# Worked Example: Mutating an Antibody Fv Against a Bacterial Helix-Hairpin-Helix Protein

The target is a bacterial protein containing a helix-hairpin-helix motif. The binder is an antibody Fv, made of a heavy-chain variable domain (HC) and a light-chain variable domain (LC). Residues are numbered sequentially along each chain, not by an antibody scheme. Every structure and every outcome here is computed by a model; nothing has been measured.

Target sequence: MIAYQTAYLKAHYPAQFLAALLSCDVDNTDKVVKYINECKQMSIPVLPPDINESHHDFTVINDRIRFGLAAVKNVGGSAWIP

Starting design: VH: EVQLVQSGAEVKKPGASVKVSCKASGYIFTDYTMYWVRQAPGQGLEWIGEIFPLNGQTNFNEKFKSRATLTVDTSTSTAYLELSSLRSEDTAVYYCARGINMDYWGQGTLVTVSS VL: DIQMTQSPSSLSASVGDRVTITCKASQNVYEYLAWFQQKPGKAPKGLIYSADRLQSGVPSRFSGSGSGTDFTLTISSLQPEDFATYYCQQSGSDSLTFGQGTKVEIK

Predicted complex (target, then binder):
């Protein structure tokens, strides 16, 4: 049941789904890099932190995900620049 | 077959408002963000904003944020752009487009603002 | 806002010519750049997304390249149906901005 609901959310709401995974695993560099690569494969832009717009967690701006301040501390800026 | 069908041309006076509709068919309306783009005669493309139909989240070009309203009616699979306090510079063709890749576009709606 | 400047503003070319259009961003937009084609009286059509990825159904004579601030659209052998105006668009920020357009005309 959970795996089926997860696949449904990813298929229909990929930016929201991936942002939630990113936020849950923000302290795990390997998972953050993995999910950013999935965003690229799905044509979901991952935006760098913006001092005026960034929050602690990853945030969703419709089809775009903004990198959170906590993620910068853990993985650095190169994670969204492959 | 994905289609975006927009409402017909409008003629308005300065200071009025206009509401353009974009009826979607052939896909799950709530799965894709709807983008709004305009093009003044002989000019380039200008992004106005977008709305995600599932939750109503909007994002706007700051130029339009105070005058533009984006809404959806999920029961009719229709997106709406309302632009208020119209000026002659708002004369343009207004387009809706589906998703970040803008893979399907409406036919455009000409809005003419003249004294 | 990020400014997108296209070069040239217009060009004349013959069928079979190699056409190159450039787009410069005022700030880093990474790979988040798209190209659109528009014919008179019609809505734009997507060609390229993520700088170098072809949209479905787009002929392979179209290609994109670049990253950061400097991007290029290339048409390797111009066809009669390619006479149109081309726009770049960045999505590497909270806003979307289009370039001013490049008109490709028949010589």
């Amino acid at each position: 049941m959970i795996a089926y609901q997860t696949a449904y959310l990813k298929a229909h709401y990929p930016a929201q789904f991936l942002a939630a995974l990113l936020s849950c695993d923000v302290d795990n560099t390997d998972k953050v890099v993995k999910y950013i690569n999935e965003c690229k494969q799905m044509s979901i832009p991952v935006l760098p932190p913006d001092i005026n717009e960034s929050h602690h967690d990853f945030t969703v701006i419709n089809d775009r995900i903004r990198f959170g301040l906590a993620a910068v501390k853990n993985v650095g800026g190169s994670a969204w620049i492959p | 077959e994905v289609q975006l069908v927009q409402s017909g041309a409008e003629v308005k006076k300065p200071g009025a408002s206009v509401k353009v509709s974009c009826k979607a068919s052939g896909y799950i309306f709530t799965d894709y963000t709807m983008y709004w783009v305009r093009q003044a005669p002989g000019q380039g493309l200008e992004w106005i904003g977008e709305i995600f139909p599932l939750n109503g989240q909007t994002n706007f070009n700051e130029k339009f944020k105070s005058r533009a309203t984006l809404t959806v009616d999920t029961s009719t699979s229709t997106a709406y752009l309302e632009l208020s306090s119209l000026r002659s510079e708002d004369t343009a063709v207004y387009y809706c487009a589906r998703g970040i890749n803008m893979d399907y576009w409406g036919q455009g709606t000409l809005v003419t603002v003249s004294s | 806002d990020i400014q997108m400047t296209q070069s040239p503003s217009s060009l004349s070319a013959s069928v079979g010519d190699r056409v190159t259009i450039t787009c410069k961003a005022s700030q880093n937009v990474y790979e988040y750049l798209a190209w659109f084609q528009q014919k008179p009286g019609k809505a734009p059509k997507g060609l390229i997304y993520s700088a170098d990825r072809l949209q479905s159904g787009v002929p392979s004579r179209f290609s994109g390249s670049g990253s950061g601030t400097d991007f290029t659209l290339t048409i390797s052998s111009l066809q009669p149906e390619d006479f149109a105006t081309y726009y770049c668009q960045q999505s590497g920020s909270d806003s979307l901005t289009f370039g001013q357009g490049t008109k490709v005309e028949i010589k």

The model cannot place the starting design on the target with confidence, so its contacts are unknown. It serves as the first reference, meaning the best design so far. Each step mutates the reference, and a mutant replaces it only if it is predicted to bind better.

## Step 1: HC I100N with LC D94R

The HC I100N/LC D94R change is predicted to hurt binding, so the reference stays. I100 lies in CDR-H3 and D94 in CDR-L3. One mutation swaps an apolar side chain for a polar one; the other turns a negative charge positive. Neither the old nor the new complex is placed reliably, so the contacts cannot explain the result.

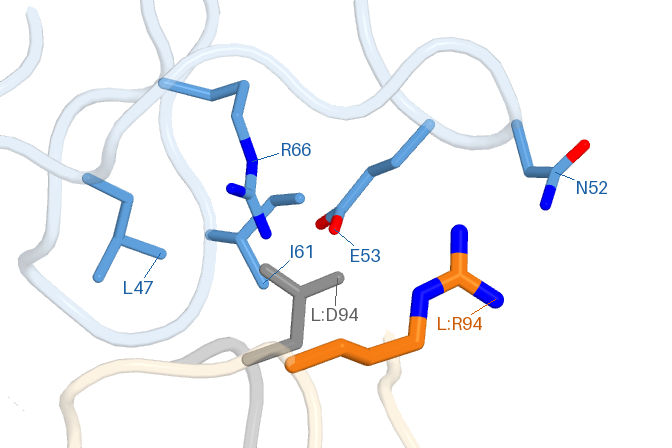
LC D94R, with the old side chain in gray, the new one in orange and target residues, including L47, I61 and R66, in blue. These views use one predicted model apiece and draw its polar contacts as dashes; the text follows the consensus of the predictions, so the two can differ.

## Step 2: HC Y35D with LC E31Y

Once HC Y35D/LC E31Y is made, the binder is predicted to grip the target more loosely than the reference does, and the mutations are dropped. Y35, in CDR-H1, gives up a large aromatic ring for a small acid, while E31, in CDR-L1, makes nearly the opposite exchange. The placement is still uncertain, and no contact shows which mutation matters.

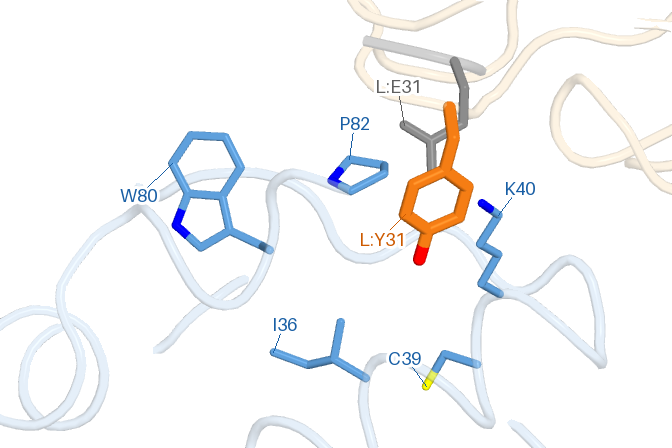
LC E31Y, drawn with target residues I36, C39, K40, W80 and P82.

## Step 3: HC N101V with LC L96I

Summary for HC N101V/LC L96I: a neutral change, by prediction, and the reference is kept. N101 in CDR-H3 goes from polar to apolar. L96 in CDR-L3 becomes its isomer isoleucine, a mild substitution. Without a dependable pose, there are no contacts to compare.

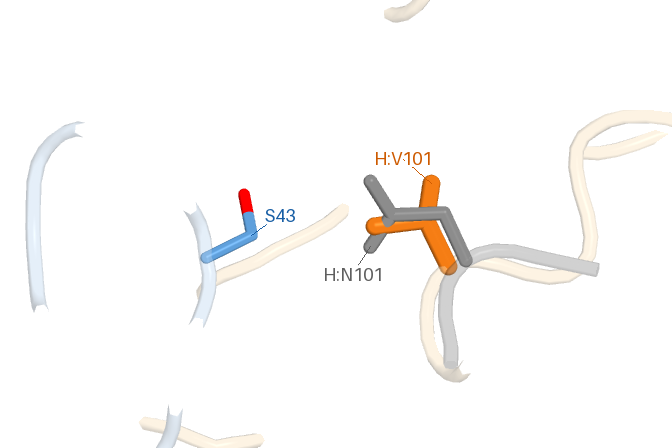
HC N101V, drawn with target residue S43.

## Step 4: HC T33H with LC Y32V

Judged against the reference, HC T33H/LC Y32V is predicted to confer diminished binding to the target, so it is not carried forward. T33, in CDR-H1, becomes a bulkier histidine, and Y32, in CDR-L1, loses its aromatic ring. The pose remains unclear, and the cause with it.

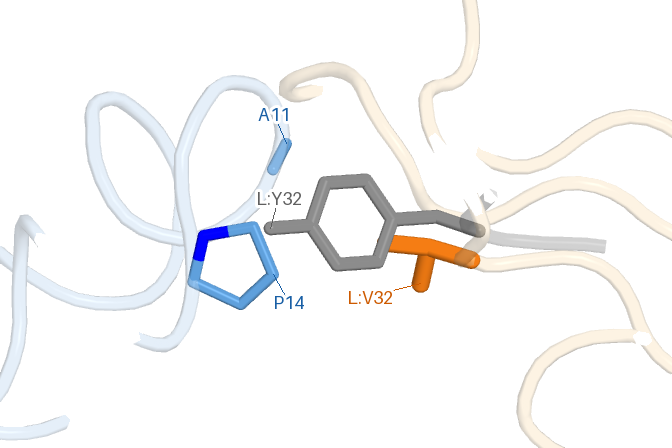
LC Y32V, with the old binder laid onto the new pose, near target residues A11 and P14.

## Step 5: HC D31S with HC N59L

The HC D31S/N59L change is predicted to help binding, and the mutant becomes the new reference. Contacts can now be read. In CDR-H1, the S31 side chain hydrogen-bonds to the backbone of the target's H12 and rests against that residue. In CDR-H2, L59 only grazes I61, N62 and R64. With no earlier contacts for comparison, the gain cannot be assigned to either mutation.

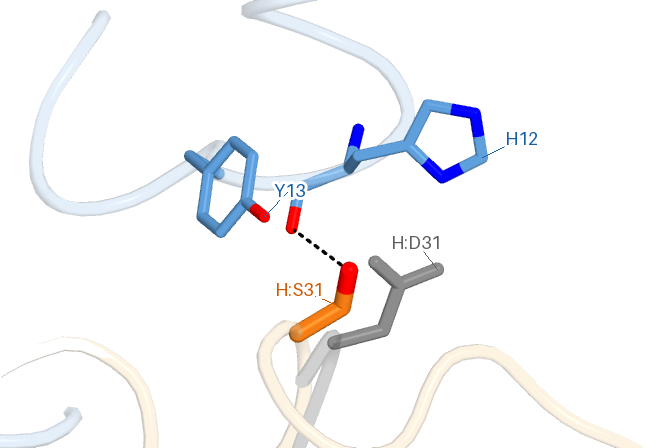
HC D31S, drawn with target residues H12 and Y13.

## Step 6: LC S91F with LC D94L

Once LC S91F/D94L is made, the binder is predicted to grip the target more tightly than the reference does, so the pair is kept. Both positions are in CDR-L3. S91 made only slight contact with P45 and R64, whereas F91 lies firmly against P45. D94 had a salt bridge with R66 but sat near the like-charged D50; L94 instead nestles against L47 and I61. LC R53 also gains a hydrogen bond to the backbone of K40, while HC I100 loses its contact with P45 and LC S93 its backbone hydrogen bond to R64. Probably, apolar side chains suit this largely apolar patch.

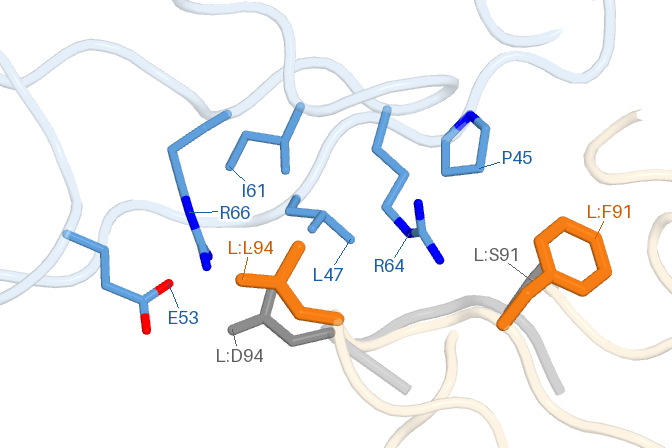
LC S91F/D94L, drawn with target residues including P45, L47, I61 and R66.

## Step 7: HC S31D with LC L94E

Summary for HC S31D/LC L94E: a predicted setback, and the reference stands. D31 still touches H12 and hydrogen-bonds to it, but no longer to its backbone, and contact with Y13 goes. E94 forms a salt bridge with R66 yet gives up L47 and I61 and sits near the like-charged E53. Elsewhere, HC I28 loses H12, HC T30 its hydrogen bond to Y13, and HC F52 its contact with Q16. The new salt bridge may not repay the lost apolar contact.

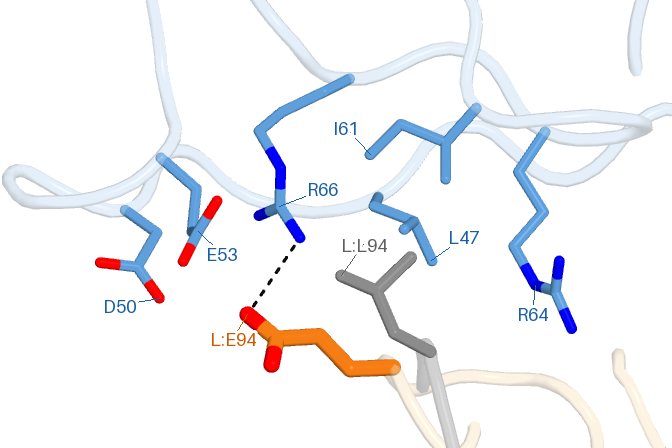
LC L94E, drawn with target residues including L47, E53, I61 and R66.

## Step 8: HC L59N with LC R53I

Judged against the reference, HC L59N/LC R53I is predicted to confer diminished binding to the target, and it is set aside. L59 had settled against I61; N59 merely grazes N62 and R64. In CDR-L2, the R53 side chain hydrogen-bonded to S43 and to the backbone of K40 and Q41, and also lay along Q41. I53 keeps only a faint touch on S43. A likely factor is that isoleucine's side chain cannot hydrogen-bond.

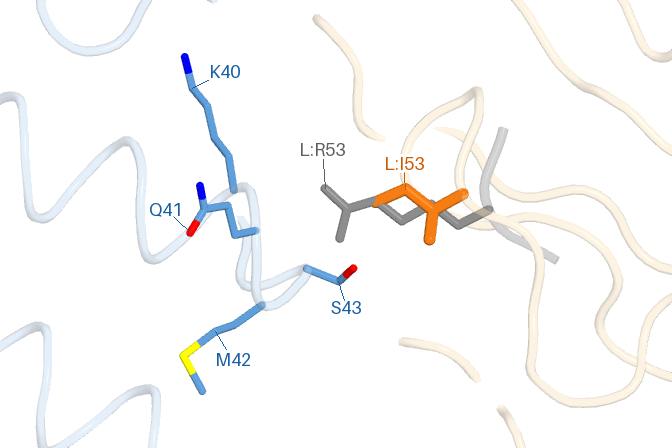
LC R53I, drawn with target residues K40, Q41, M42 and S43.

## Step 9: HC I28P with HC L59P

The HC I28P/L59P change is predicted to hurt binding, so neither proline is kept. In CDR-H1, I28 sat snugly against H12, which P28 just grazes. P59 still covers I61 and adds N62, and HC Q57 gains contact with I61, though LC R53 loses its contact with Q41. Proline's rigidity may disturb these loops, but the contacts do not prove it.

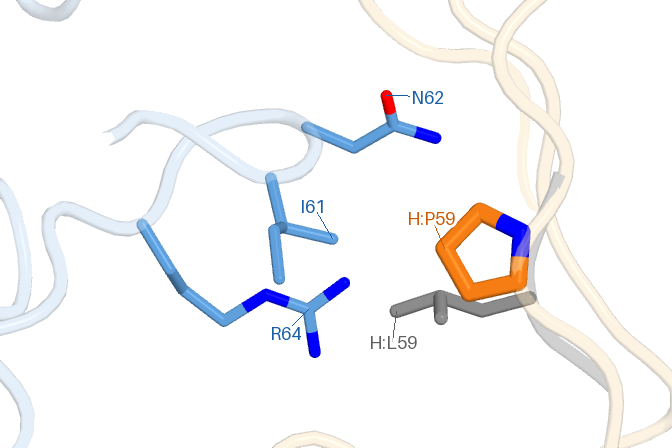
HC L59P, drawn with target residues I61, N62 and R64.

## Step 10: HC Q57M with HC N101L

Once HC Q57M/N101L is made, the binder is predicted to grip the target more tightly than the reference does, and it becomes the new reference. Q57, in CDR-H2, touched N62; M57 touches both N62 and I61. At position 101, leucine grazes S43 just as asparagine did. HC F52 gains contact with N62 as HC E50 loses it. Methionine's apolar chain plausibly suits I61, though the two mutations were not separated.

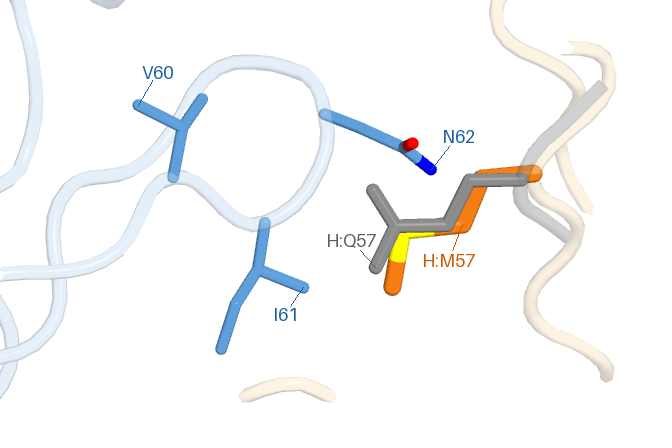
HC Q57M, drawn with target residues V60, I61 and N62.

## Step 11: HC T30W with HC I100R

Summary for HC T30W/I100R: a large predicted setback, leaving the reference in place. W30 keeps the hydrogen bond to Y13 and adds contact with its ring. R100 retains I100's backbone hydrogen bond to D63 and contact with that residue, adds a side-chain hydrogen bond to the backbone of M42, and meets I44. Against this, HC S31 loses its hydrogen bond to H12's backbone and HC F52 its contact with N62. These contacts do not account for so large a drop.

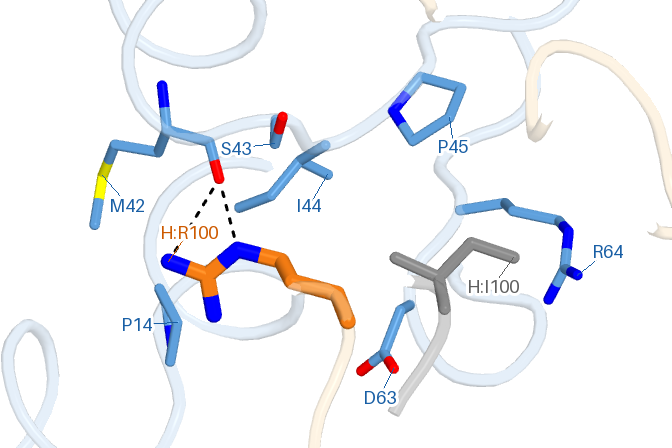
HC I100R, drawn with target residues including M42, I44, P45 and D63.

## Step 12: HC S31T with HC F52R

Judged against the reference, HC S31T/F52R is predicted to confer diminished binding to the target, and it is not adopted. T31 still touches H12 and Y13 but lacks serine's hydrogen bond to the H12 backbone. F52, in CDR-H2, covered Y13, Q16 and N62; R52 keeps only N62 and adds a salt bridge with D63. HC I100 gains P45 and R64, while HC I28 loses H12 and HC T30 its hydrogen bond to Y13. The added salt bridge seems not to compensate, but which loss matters is unclear.

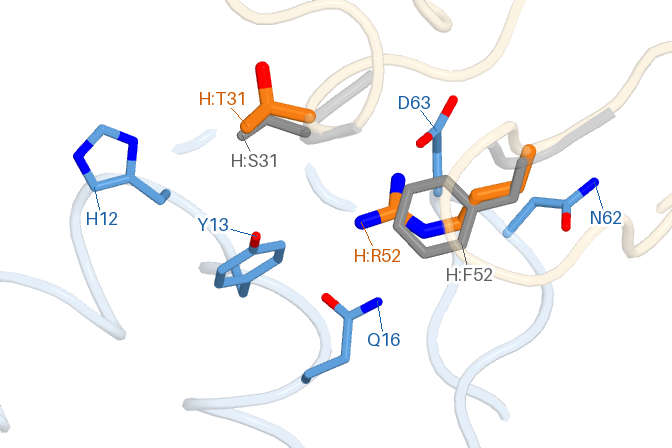
HC S31T/F52R, drawn with target residues including H12, Y13, Q16 and D63.

## Step 13: HC Y35R with LC Y32V

The HC Y35R/LC Y32V change is predicted to hurt binding badly, so the reference is retained. Y35 hydrogen-bonded to D63, while LC Y32 lay against P45 and hydrogen-bonded to the backbone of V46. With both tyrosines gone, the model can no longer place the binder reliably. Losing their contacts is the likely reason, though their shares cannot be divided.

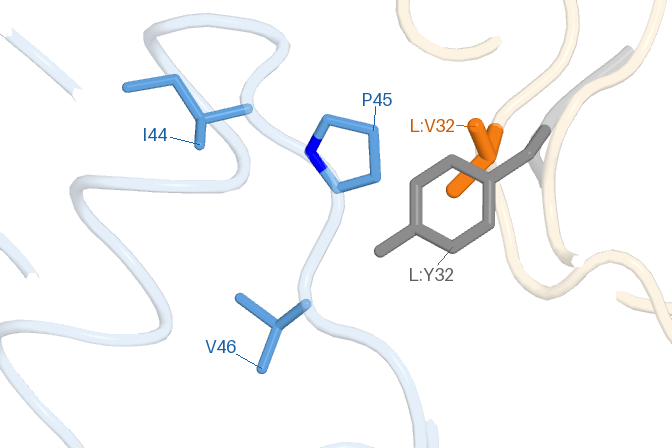
LC Y32V, drawn with target residues I44, P45 and V46.

## Step 14: HC S31R with HC T33G

Once HC S31R/T33G is made, the binder is predicted to grip the target about as tightly as the reference does, so the reference is unchanged. R31 touches H12 and P14 but loses the hydrogen bond to H12's backbone and the contact with Y13. T33 touched N62 and hydrogen-bonded to D63; G33 bonds to D63 through its backbone. HC F52 gains D63 but loses Q16, and HC I100 gains P45 but loses its backbone hydrogen bond to D63. LC Y30 gains P48, and HC T30 loses its hydrogen bond to Y13. Gains and losses may roughly cancel.

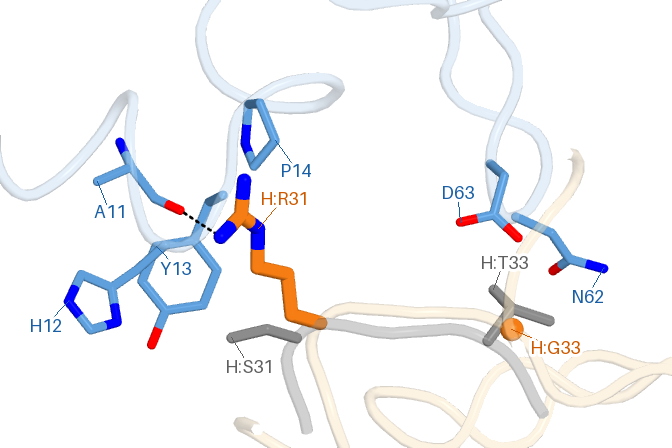
HC S31R/T33G, drawn with target residues including H12, P14, N62 and D63.

## Step 15: HC F52N with LC S93G

Summary for HC F52N/LC S93G: a predicted improvement, and the mutant becomes the reference. N52 keeps N62 but gives up Y13 and Q16, and HC L54 now reaches Q16. In CDR-L3, S93 grazed L47 and R64, whereas G93 forms a backbone hydrogen bond to R64. HC I100 gains P45 but loses its backbone hydrogen bond to D63, and LC Y32 gains S43. The smaller asparagine may make room for L54, though the glycine could matter as much.

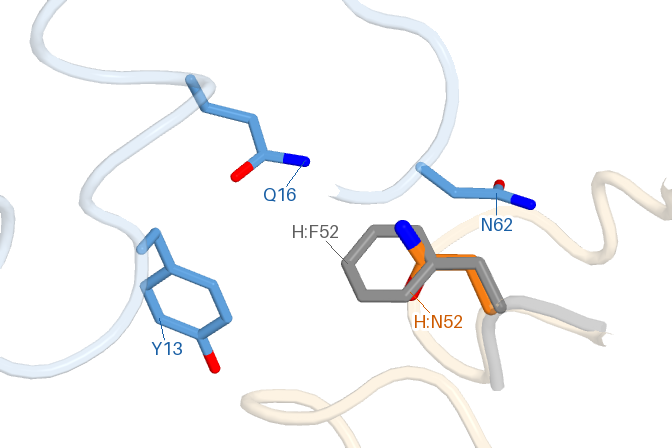
HC F52N, drawn with target residues Y13, Q16 and N62.

## The final design

The step 15 mutant is the overall best, predicted to bind far better than the starting design. Its modelled interface carries moderate confidence. It combines HC D31S, F52N, Q57M, N59L and N101L with LC S91F, S93G and D94L.

Final design: VH: EVQLVQSGAEVKKPGASVKVSCKASGYIFTSYTMYWVRQAPGQGLEWIGEINPLNGMTLFNEKFKSRATLTVDTSTSTAYLELSSLRSEDTAVYYCARGILMDYWGQGTLVTVSS VL: DIQMTQSPSSLSASVGDRVTITCKASQNVYEYLAWFQQKPGKAPKGLIYSADRLQSGVPSRFSGSGSGTDFTLTISSLQPEDFATYYCQQFGGLSLTFGQGTKVEIK

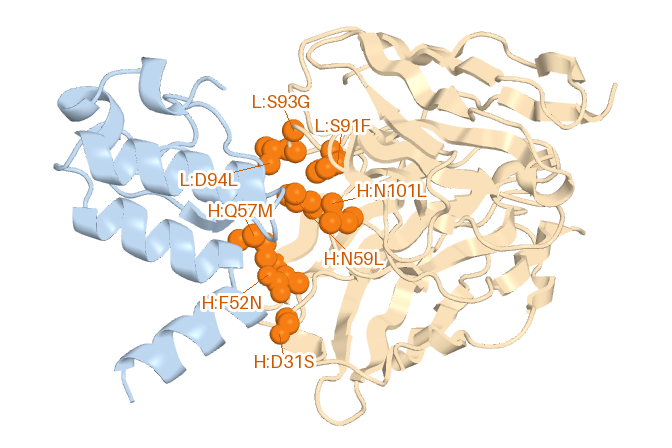
The whole final complex, with the target in pale blue, the binder in pale orange and the side chains that differ from the start as orange spheres.

## What this target wants from a binder

Mutations always came in pairs, so each lesson is a leaning of the predictions, not a proven single effect.

The predictions favor apolar side chains over the surface formed by P45, L47 and I61. LC F91 covers P45, LC L94 covers L47 and I61, and HC M57 and L59 cover I61. Charge at LC 94 fared worse whether positive or negative, as did asparagine or proline at HC 59. HC I100, beside P45 and D63, is best left alone: asparagine and arginine there both accompanied losses.

Two tyrosines appear valuable: HC Y35, which hydrogen-bonds to D63, and LC Y32, which lies against S43, I44 and P45. Every pair that replaced either one fared worse.

Polar side chains suit the edges. LC R53 hydrogen-bonds to the backbone of K40 and Q41, and HC E50 forms a salt bridge with R64. Near H12, small HC S31 is favored over aspartate or threonine, although arginine was tolerated alongside T33G. At HC 52, asparagine came with a gain and arginine with a loss.

What to avoid, then, is trading apolar cover for charge: new salt bridges to R66 or D63 did not rescue the variants that formed them.